# Substitutions in a nanobody directed at an Xre/MbcA/ParS-like antitoxin

The target was an antitoxin Xre/MbcA/ParS-like toxin-binding domain-containing protein from Actinomycetes: MAKQDNVSFMRLVDDVTETVIPQSDFALAVGASERTVQNWSSGQTKPRGDAVRRVLDLVYLVKELREVYTDEGIHIWLQSRNRNLNGRRPLDLLGAGQIDEVLDEVQRVVGGM

The starting binder was a nanobody (VHH): QVQLVESGGGLVQPGGSLRLSCVASGFTFSDVIWVDMGWFRQAPGKEREGLSLIGALYSGKTSYSDSVKGRFTISRDNAKNTVYLQMNSLKPEDTAVYYCVAFVFSRYSESDYWGQGTQVTVSS

Folding the sequences together gives this model.
Amino acid sequence: MAKQDNVSFMRLVDDVTETVIPQSDFALAVGASERTVQNWSSGQTKPRGDAVRRVLDLVYLVKELREVYTDEGIHIWLQSRNRNLNGRRPLDLLGAGQIDEVLDEVQRVVGGM
Amino acid sequence: QVQLVESGGGLVQPGGSLRLSCVASGFTFSDVIWVDMGWFRQAPGKEREGLSLIGALYSGKTSYSDSVKGRFTISRDNAKNTVYLQMNSLKPEDTAVYYCVAFVFSRYSESDYWGQGTQVTVSS
């Protein structure tokens, strides 16, 4: 049984990794090891410190992209080189901690300016 | 000032059924990105135990603990901001205070909210 105080992060991480991106891509996007993401998804641990922020940033980004893409479309978007990001993958930018550039591009795609 | 209010507890014989309700109010949803709602219980002298959760914003994904799987069913009515727990085939070991819970994620933080609890007593 998952620990009580970990269950909500467990369900959130498990849902995203079952529907949008595999655990390996989730790990890259939040700057964690795949084993760490497995531990979150199983309820053994939960994100702490900076990891919380990066997980919540990723979930917010997914929520925004769902306005215009299917879950598979979001996965493709995250792993595809993007001309407006100088030919870089959003997934790699997230892993490098460059959330602001990715969020700006998401806002443009969803219906921004 | 998020509030969760449980109802539907009471005394029931073994094998009987009860339906718990949890009405949610006071959420400020503009910055909320994920919500799970559900039920925990605590029997005298025992640790609080998670029973069931249901996604309340995007996914309606449900989960159940092994101790209640097949006997309890969680459901949600979005129009009423209400989550239900249908409890069938009740046993004396189901006797506990049942708490509604909400796990709420904003872009910047996570919070949990708990109701006051409703007593369920299963005895002959």
């Amino acid at each position: 049984m998952a620990k009580q105080d970990n269950v909500s992060f467990m369900r959130l991480v498990d849902d995203v990794t079952e529907t949008v991106i595999p655990q390996s891509d989730f790990a890259l996007a939040v700057g964690a090891s795949e084993r760490t993401v497995q531990n979150w998804s199983s309820g053994q641990t939960k994100p702490r410190g900076d990891a919380v922020r990066r997980v919540l940033d990723l979930v917010y980004l997914v929520k925004e992209l769902r306005e215009v893409y299917t879950d598979e479309g979001i996965h493709i978007w995250l792993q595809s080189r993007n001309r407006n990001l100088n030919g870089r993958r959003p997934l790699d930018l997230l892993g490098a901690g460059q959330i602001d550039e990715v969020l700006d591009e998401v806002q443009r795609v969803v219906g921004g300016m | 000032q998020v509030q969760l209010v449980e109802s539907g507890g009471g005394l029931v014989q073994p094998g009987g059924s009860l339906r718990l309700s949890c009405v949610a109010s006071g959420f400020t949803f503009s910055d909320v990105i994920w919500v799970d709602m559900g039920w925990f219980r605590q029997a005298p002298g025992k640790e609080r135990e998670g029973l069931s959760l249901i996604g309340a914003l995007y996914s309606g994904k449900t989960s159940y603990s092994d101790s209640v799987k097949g006997r309890f069913t969680i459901s949600r009515d979005n129009a009423k901001n209400t989550v239900y727990l249908q409890m069938n085939s009740l046993k004396p070991e189901d006797t506990a205070v049942y708490y509604c819970v909400a796990f709420v994620f904003s872009r910047y933080s996570e919070s949990d909210y708990w109701g006051q609890g409703t007593q369920v007593t299963v005895s002959s």

The site was helical. One stretch of the target supplied Q4, V7, S8, F9, R11 and L12, followed by the acidic D14, D15 and E18. Another supplied L56, D57, V59, Y60, K63 and R66. Residues are numbered sequentially along each chain, with no antibody numbering scheme.

All structures and binding effects here were computed, and none was measured in a laboratory. Each design was made from the best sequence so far, called the parent sequence, and compared with it.

## CDR1 position 33 and the CDR2 loop

The first design was I33L+S106T. Binder I33, in CDR1, lay against target L56, V59, Y60 and K63, while S106 in CDR3 only grazed target L56. The pair was predicted to improve binding and became the parent sequence. L33 kept all of those neighbours except L56, T106 remained peripheral, and binder Y58 lost contact with target K63. These contacts did not explain the gain, and neither substitution could be credited alone.

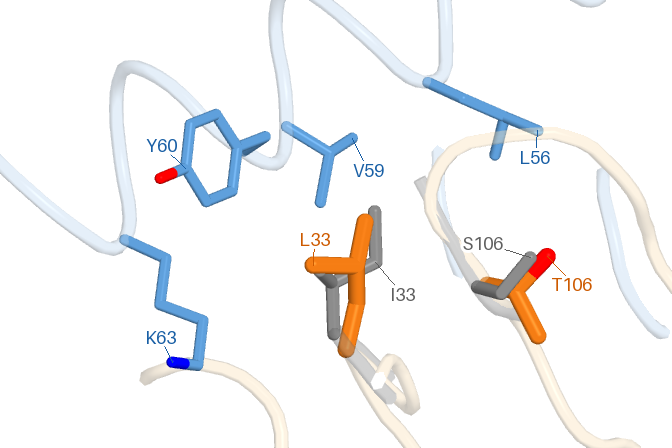
I33L+S106T beside target L56, V59, Y60 and K63, with old side chains in gray, new ones in orange and target residues in blue. These views use one predicted model apiece and draw its polar contacts as dashes; the text goes by what most predictions agree on, which may be fewer bonds.

Y58F+F103I changed a CDR2 tyrosine that rested on target R66 and a CDR3 phenylalanine that rested on target S8. This design was predicted to bind worse and was set aside. F58 reached target D15, V16, V20, V59 and V62 as well as R66, and I103 still met S8. Binder L33 and D36 also gained contacts, although binder E110 left target F9. Losing the ring at 103 or the hydroxyl at 58 may have cost more than the added packing returned.

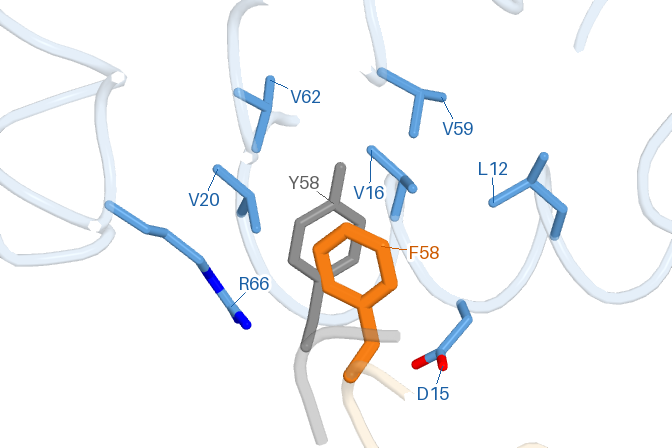
Y58F among target D15, V16, V20, V59, V62 and R66.

Both substitutions in L53Y+Y58R were in CDR2, where L53 touched target R11 and Y58 touched target R66. Together they were expected to help, and both were carried forward. Y53 covered target V7 as well as R11, plausibly because a broad ring suits both a valine and the long arginine side chain. R58 formed a salt bridge with target D71 but also lay against the positively charged R66, a mixed electrostatic setting.

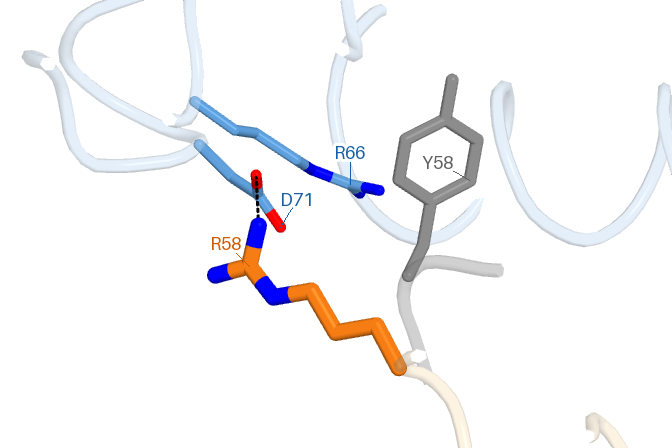
Y58R near target R66 and D71, with the old binder superimposed on the new pose.

L33V shortened a side chain that, in the current parent sequence, touched target Y60 and K63. The valine design was predicted to bind better and became the new parent sequence. V33 held both contacts and regained target V59. Since this was a single substitution, the gain belonged to it, perhaps because a compact, beta-branched side chain fitted this helix surface more easily than leucine.

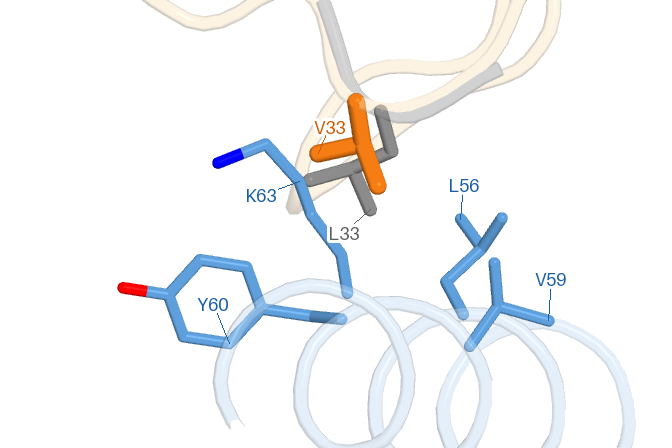
L33V next to target L56, V59, Y60 and K63.

## CDR3 and the surroundings of target R11

In K61D+F105L, the original lysine made salt bridges to target D14 and E18 and a backbone hydrogen bond to R11. Binder F105 nestled among target S8, F9, L12 and L56. The combination was predicted to impair binding severely, so the parent sequence stayed. D61 kept the hydrogen bond but lost both salt bridges and placed a negative charge near target D15. L105 reached only F9 and L56, and CDR1 lost several contacts, though new ones appeared around the interface. Charge repulsion and reduced hydrophobic packing were both plausible causes.

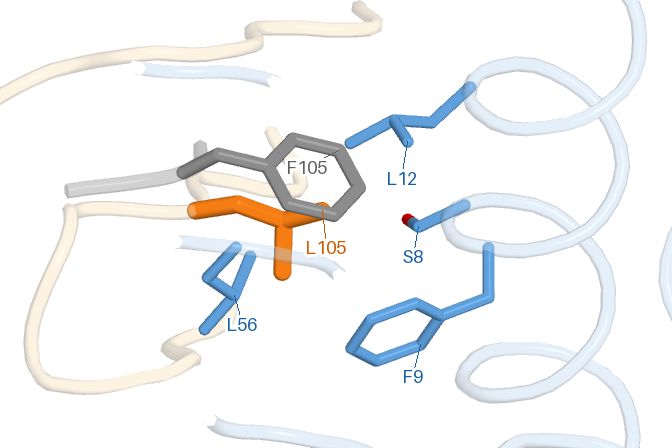
F105L with target S8, F9, L12 and L56.

T62W+R107Y replaced a threonine at the fringe of target R11 and an arginine that paired with target D57 and leaned on Y60. Predicted binding was far worse, and the design was dropped. The complex could not be modelled reliably, leaving the new contacts unknown. Tyrosine could not have supplied the salt bridge, and the bulky tryptophan may have been hard to accommodate.

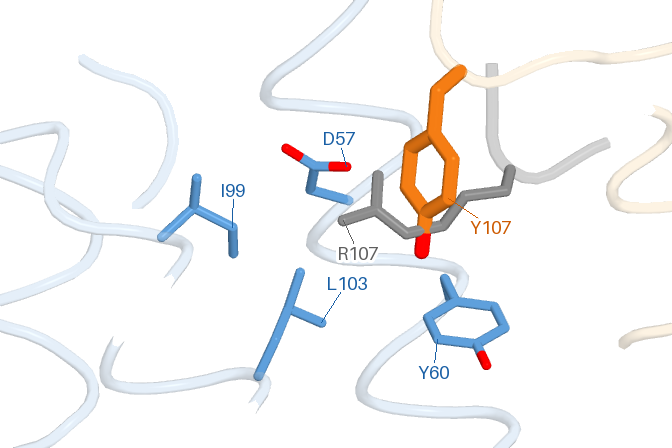
R107Y with target D57, Y60, I99 and L103.

G55S+F103W enlarged two binder residues: G55, which skimmed target R11, and F103, which now lay on target V7 and S8. This was expected to hurt and was not kept. S55 made only glancing contact with R11 and D15, while W103 had the same partners as phenylalanine. The contacts offered no clear reason for the decline.

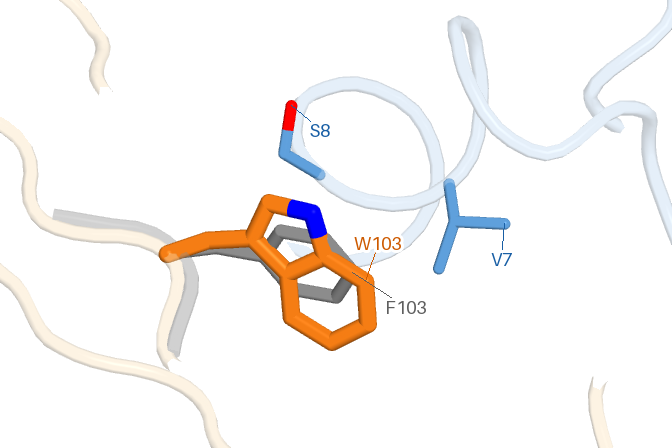
F103W beside target V7 and S8.

Y53L+F103E restored the starting leucine where tyrosine covered target V7 and R11, and put an acid in place of the ring on target V7 and S8. The design was predicted to bind much worse than the parent sequence. L53 retained both neighbours and E103 hydrogen-bonded to S8, but the binder shifted. Its V33 lost target K63, and its W34 traded target V16 and V59 for R11. A new hydrogen bond apparently could not make up for the removal of two aromatic rings.

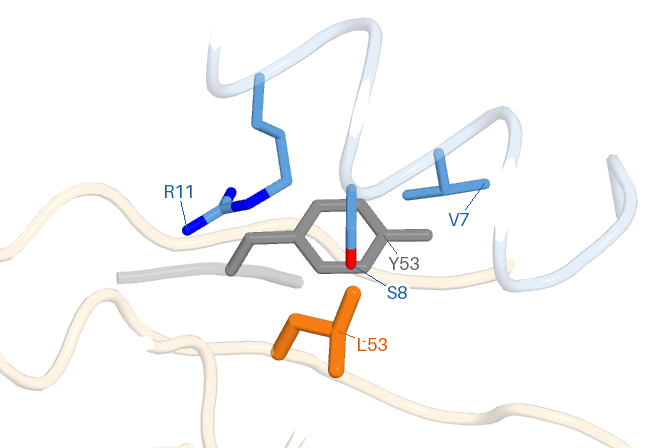
Y53L near target V7, S8 and R11.

## CDR1 together with position 103

W34E+F103D put acids at two aromatic positions. Binder W34 had spanned target L12, D15, V16 and V59, and F103 had covered target V7 and S8. The pair was expected to hurt badly and was discarded. No dependable binding geometry emerged. Carboxylates were probably poor matches for these largely nonpolar patches, and E34 may also have been repelled by target D15.

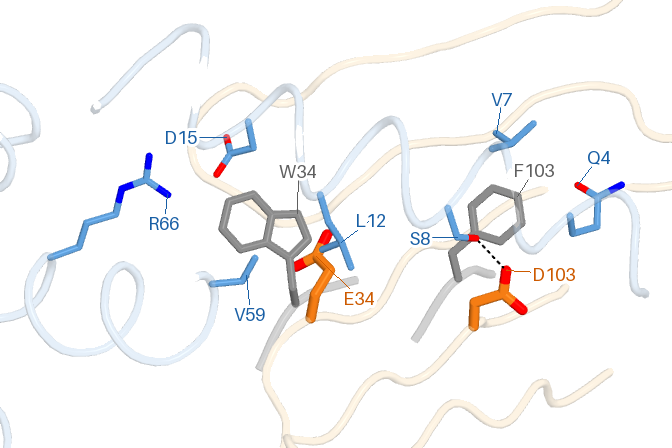
W34E+F103D with target V7, S8, L12, D15 and V59.

W34T+F103Y made uncharged substitutions at the same positions, facing the target's L12 patch and its V7 and S8. The prediction was again for far worse binding, and the nanobody could not be placed with confidence. Added charge was therefore not needed for a large loss. Because tyrosine preserved the ring at 103, removal of the tryptophan was the likelier cause, though it was not tested alone.

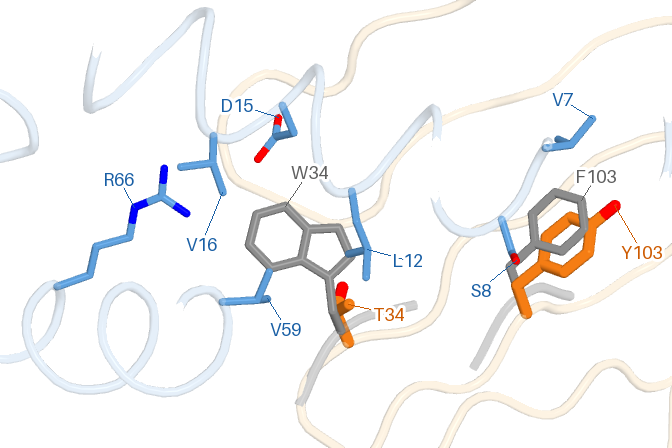
W34T+F103Y with target V7, S8, L12, D15, V16 and V59.

V32L+F103L altered a CDR1 valine that only brushed target K63, along with the phenylalanine on target V7 and S8. These substitutions were predicted to impair binding greatly, and the parent sequence was retained. Both leucines had the same partners as the residues they replaced, so the contacts did not account for the loss. Ring shape at 103 or loop support at 32 may have mattered.

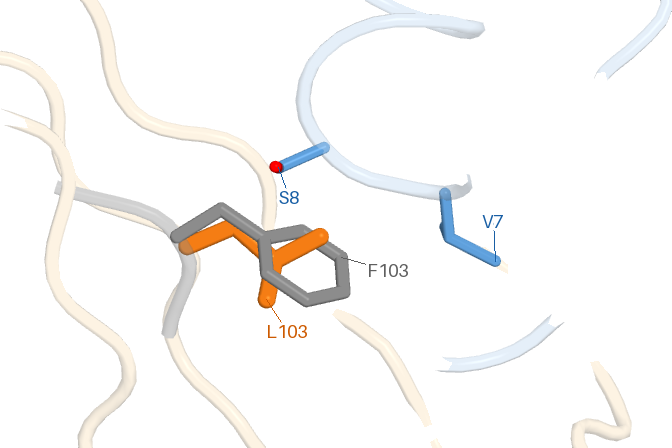
F103L against target V7 and S8.

## The R66 edge and neighbouring loop positions

R58Y returned the starting tyrosine to a position where the binder's arginine lay against target R66, close to its like charge. Predicted binding was essentially unchanged, and R58 stayed. Y58 made only marginal contact with R66. Since either residue served here, the earlier gain from L53Y+Y58R probably came mainly from Y53.

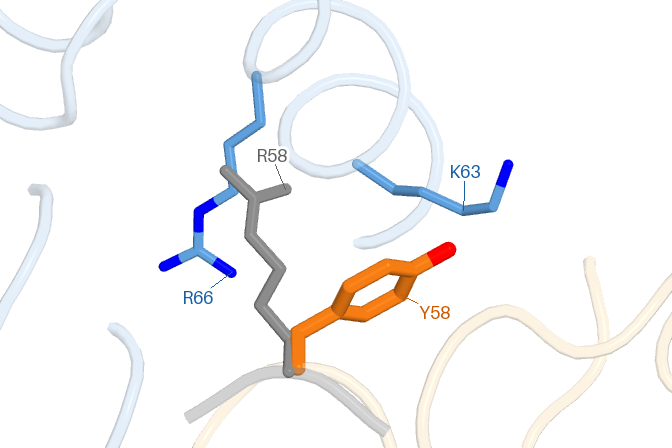
R58Y near target K63 and R66.

V33I+E110P changed the valine on target V59, Y60 and K63, and a CDR3 glutamate that lay along target S8 and F9 and hydrogen-bonded to S8. The result was predicted to bind far worse and was not adopted. I33 kept the valine's partners, P110 touched only F9, and binder W34 lost target V16. Proline removed the hydrogen bond and may have distorted CDR3, although the larger residue at 33 could have contributed.

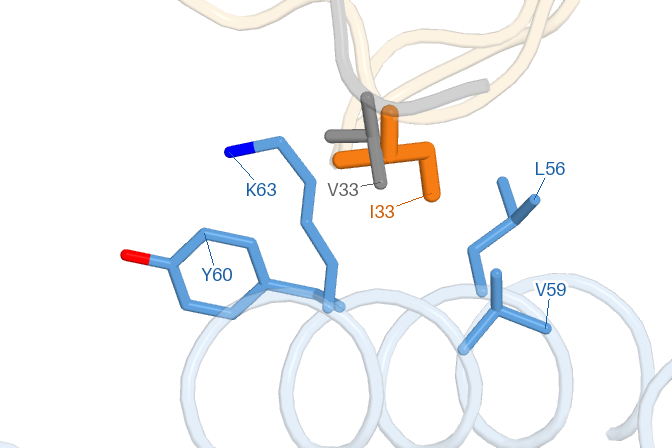
V33I beside target L56, V59, Y60 and K63.

I54F affected a CDR2 residue that scarcely reached target R11. It was expected to hurt, so isoleucine was kept. F54 was just as peripheral, and binder R58 no longer rested on target R66. The ring may have disturbed the loop's shape without adding anything at the interface.

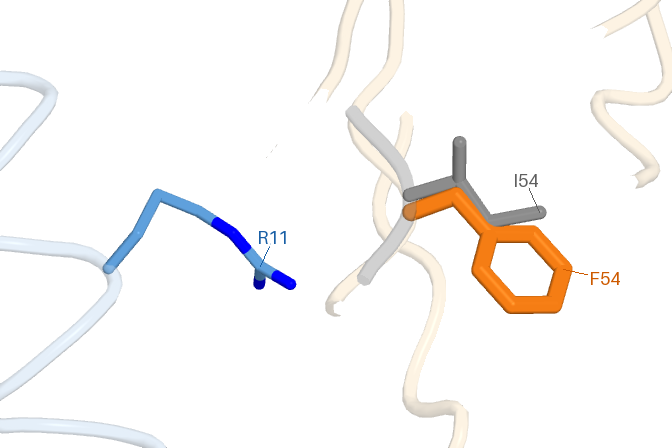
I54F near target R11.

## The hydrophobic surface around target L12

F105M+S109N replaced the ring set among target S8, F9, L12 and L56, plus a serine at the margin of target L56. The design was predicted to bind much worse, leaving the parent sequence in place. M105 reached the same residues and N109 stayed marginal. Elsewhere, binder W34 lost target V16 and V59, binder F103 lost target V7, and binder R107 came near the like charge of target R53. A flexible methionine may have braced the interface less well than a rigid ring, though its effect was not isolated.

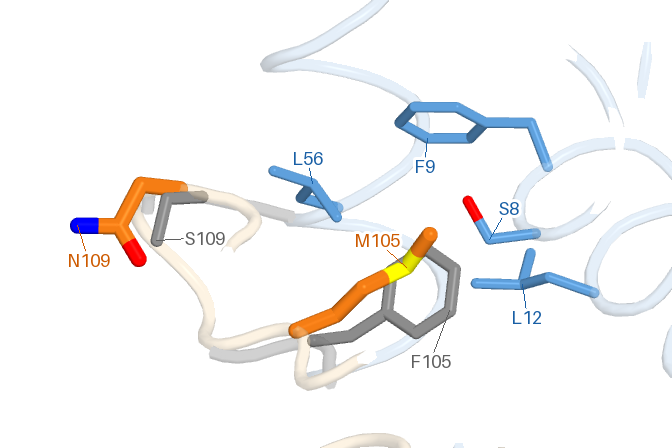
F105M+S109N with target S8, F9, L12 and L56.

V33Y+W34L moved the aromatic side chain one place along CDR1. V33 had touched target V59, Y60 and K63, and W34 had touched target L12, D15, V16 and V59. The swap was expected to hurt substantially and was rejected. Y33 lost V59, L34 retained only V59, and binder R58 came off target R66. A ring at 33 apparently could not replace the tryptophan's reach across both stretches of the target.

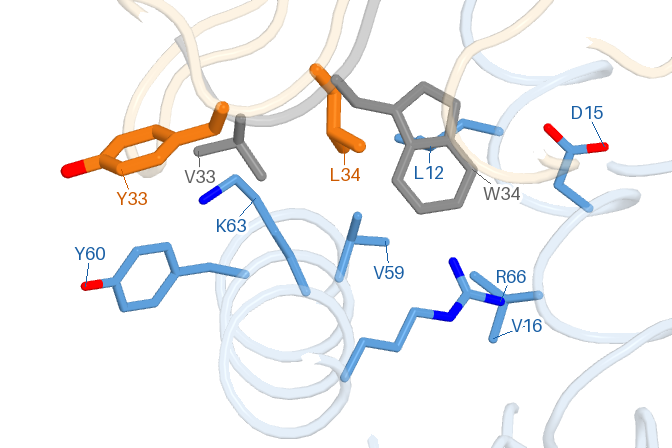
V33Y+W34L among target L12, D15, V16, V59, Y60 and K63.

W34V+G55R shrank that same bridging tryptophan and put arginine in place of the glycine skirting target R11. It was predicted to impair binding heavily and was not carried forward. V34 touched only target L12. R55 formed a salt bridge with target D15 but sat near the positive R11. Binder K61 also lost its backbone hydrogen bond to R11, and binder V33 lost target V59. The new ion pair was probably outweighed by lost packing and repulsion.

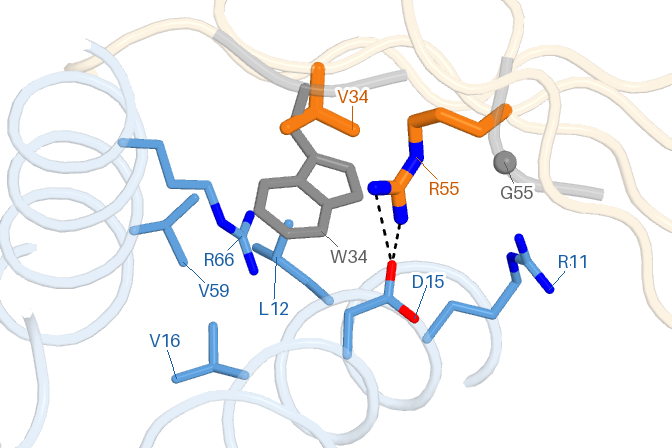
W34V+G55R with target R11, L12, D15, V16 and V59.

## The whole interface

The best design carried I33V+L53Y+Y58R+S106T relative to the start. It was predicted to bind far better than the starting nanobody, and its interface was modelled with confidence.

Its sequence was: QVQLVESGGGLVQPGGSLRLSCVASGFTFSDVVWVDMGWFRQAPGKEREGLSYIGALRSGKTSYSDSVKGRFTISRDNAKNTVYLQMNSLKPEDTAVYYCVAFVFTRYSESDYWGQGTQVTVSS

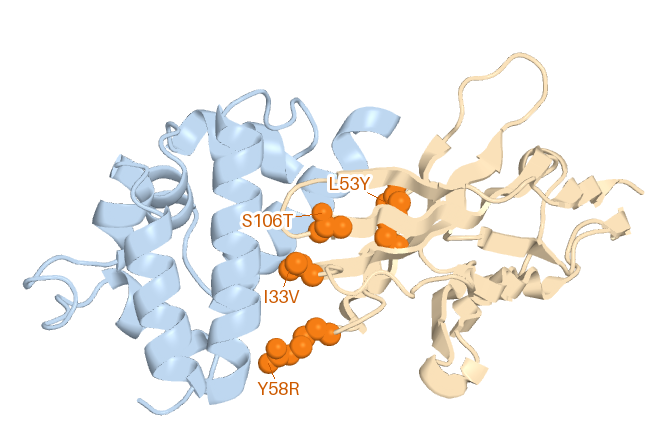
The final complex, with the target in pale blue, the binder in pale orange and side chains that differ from the start as orange spheres.

The predictions favored an aromatic core in the binder: W34 across target L12, D15, V16 and V59, F105 among target S8, F9, L12 and L56, and F103 on target V7 and S8. Every design that replaced one of these fared worse, though always with a second substitution present. Valine was preferred to leucine at binder position 33, and tyrosine appeared to suit position 53, over target V7 and R11. Position 58 accepted arginine or tyrosine.

Around that core, the favored design matched the target's charges. Binder D36 paired with target R11, binder K61 with target D14 and E18, and binder R107 with target D57. Binder S59, S63 and E110 added hydrogen bonds to target D15, R11 and S8, respectively.

The predictions argued against shrinking the aromatic residues or making them acidic, reversing the charge at 61, placing proline at 110, and adding bulk at peripheral positions such as 54. Extra contacts or a new salt bridge did not improve predicted binding in any design that also gave up one of the core rings.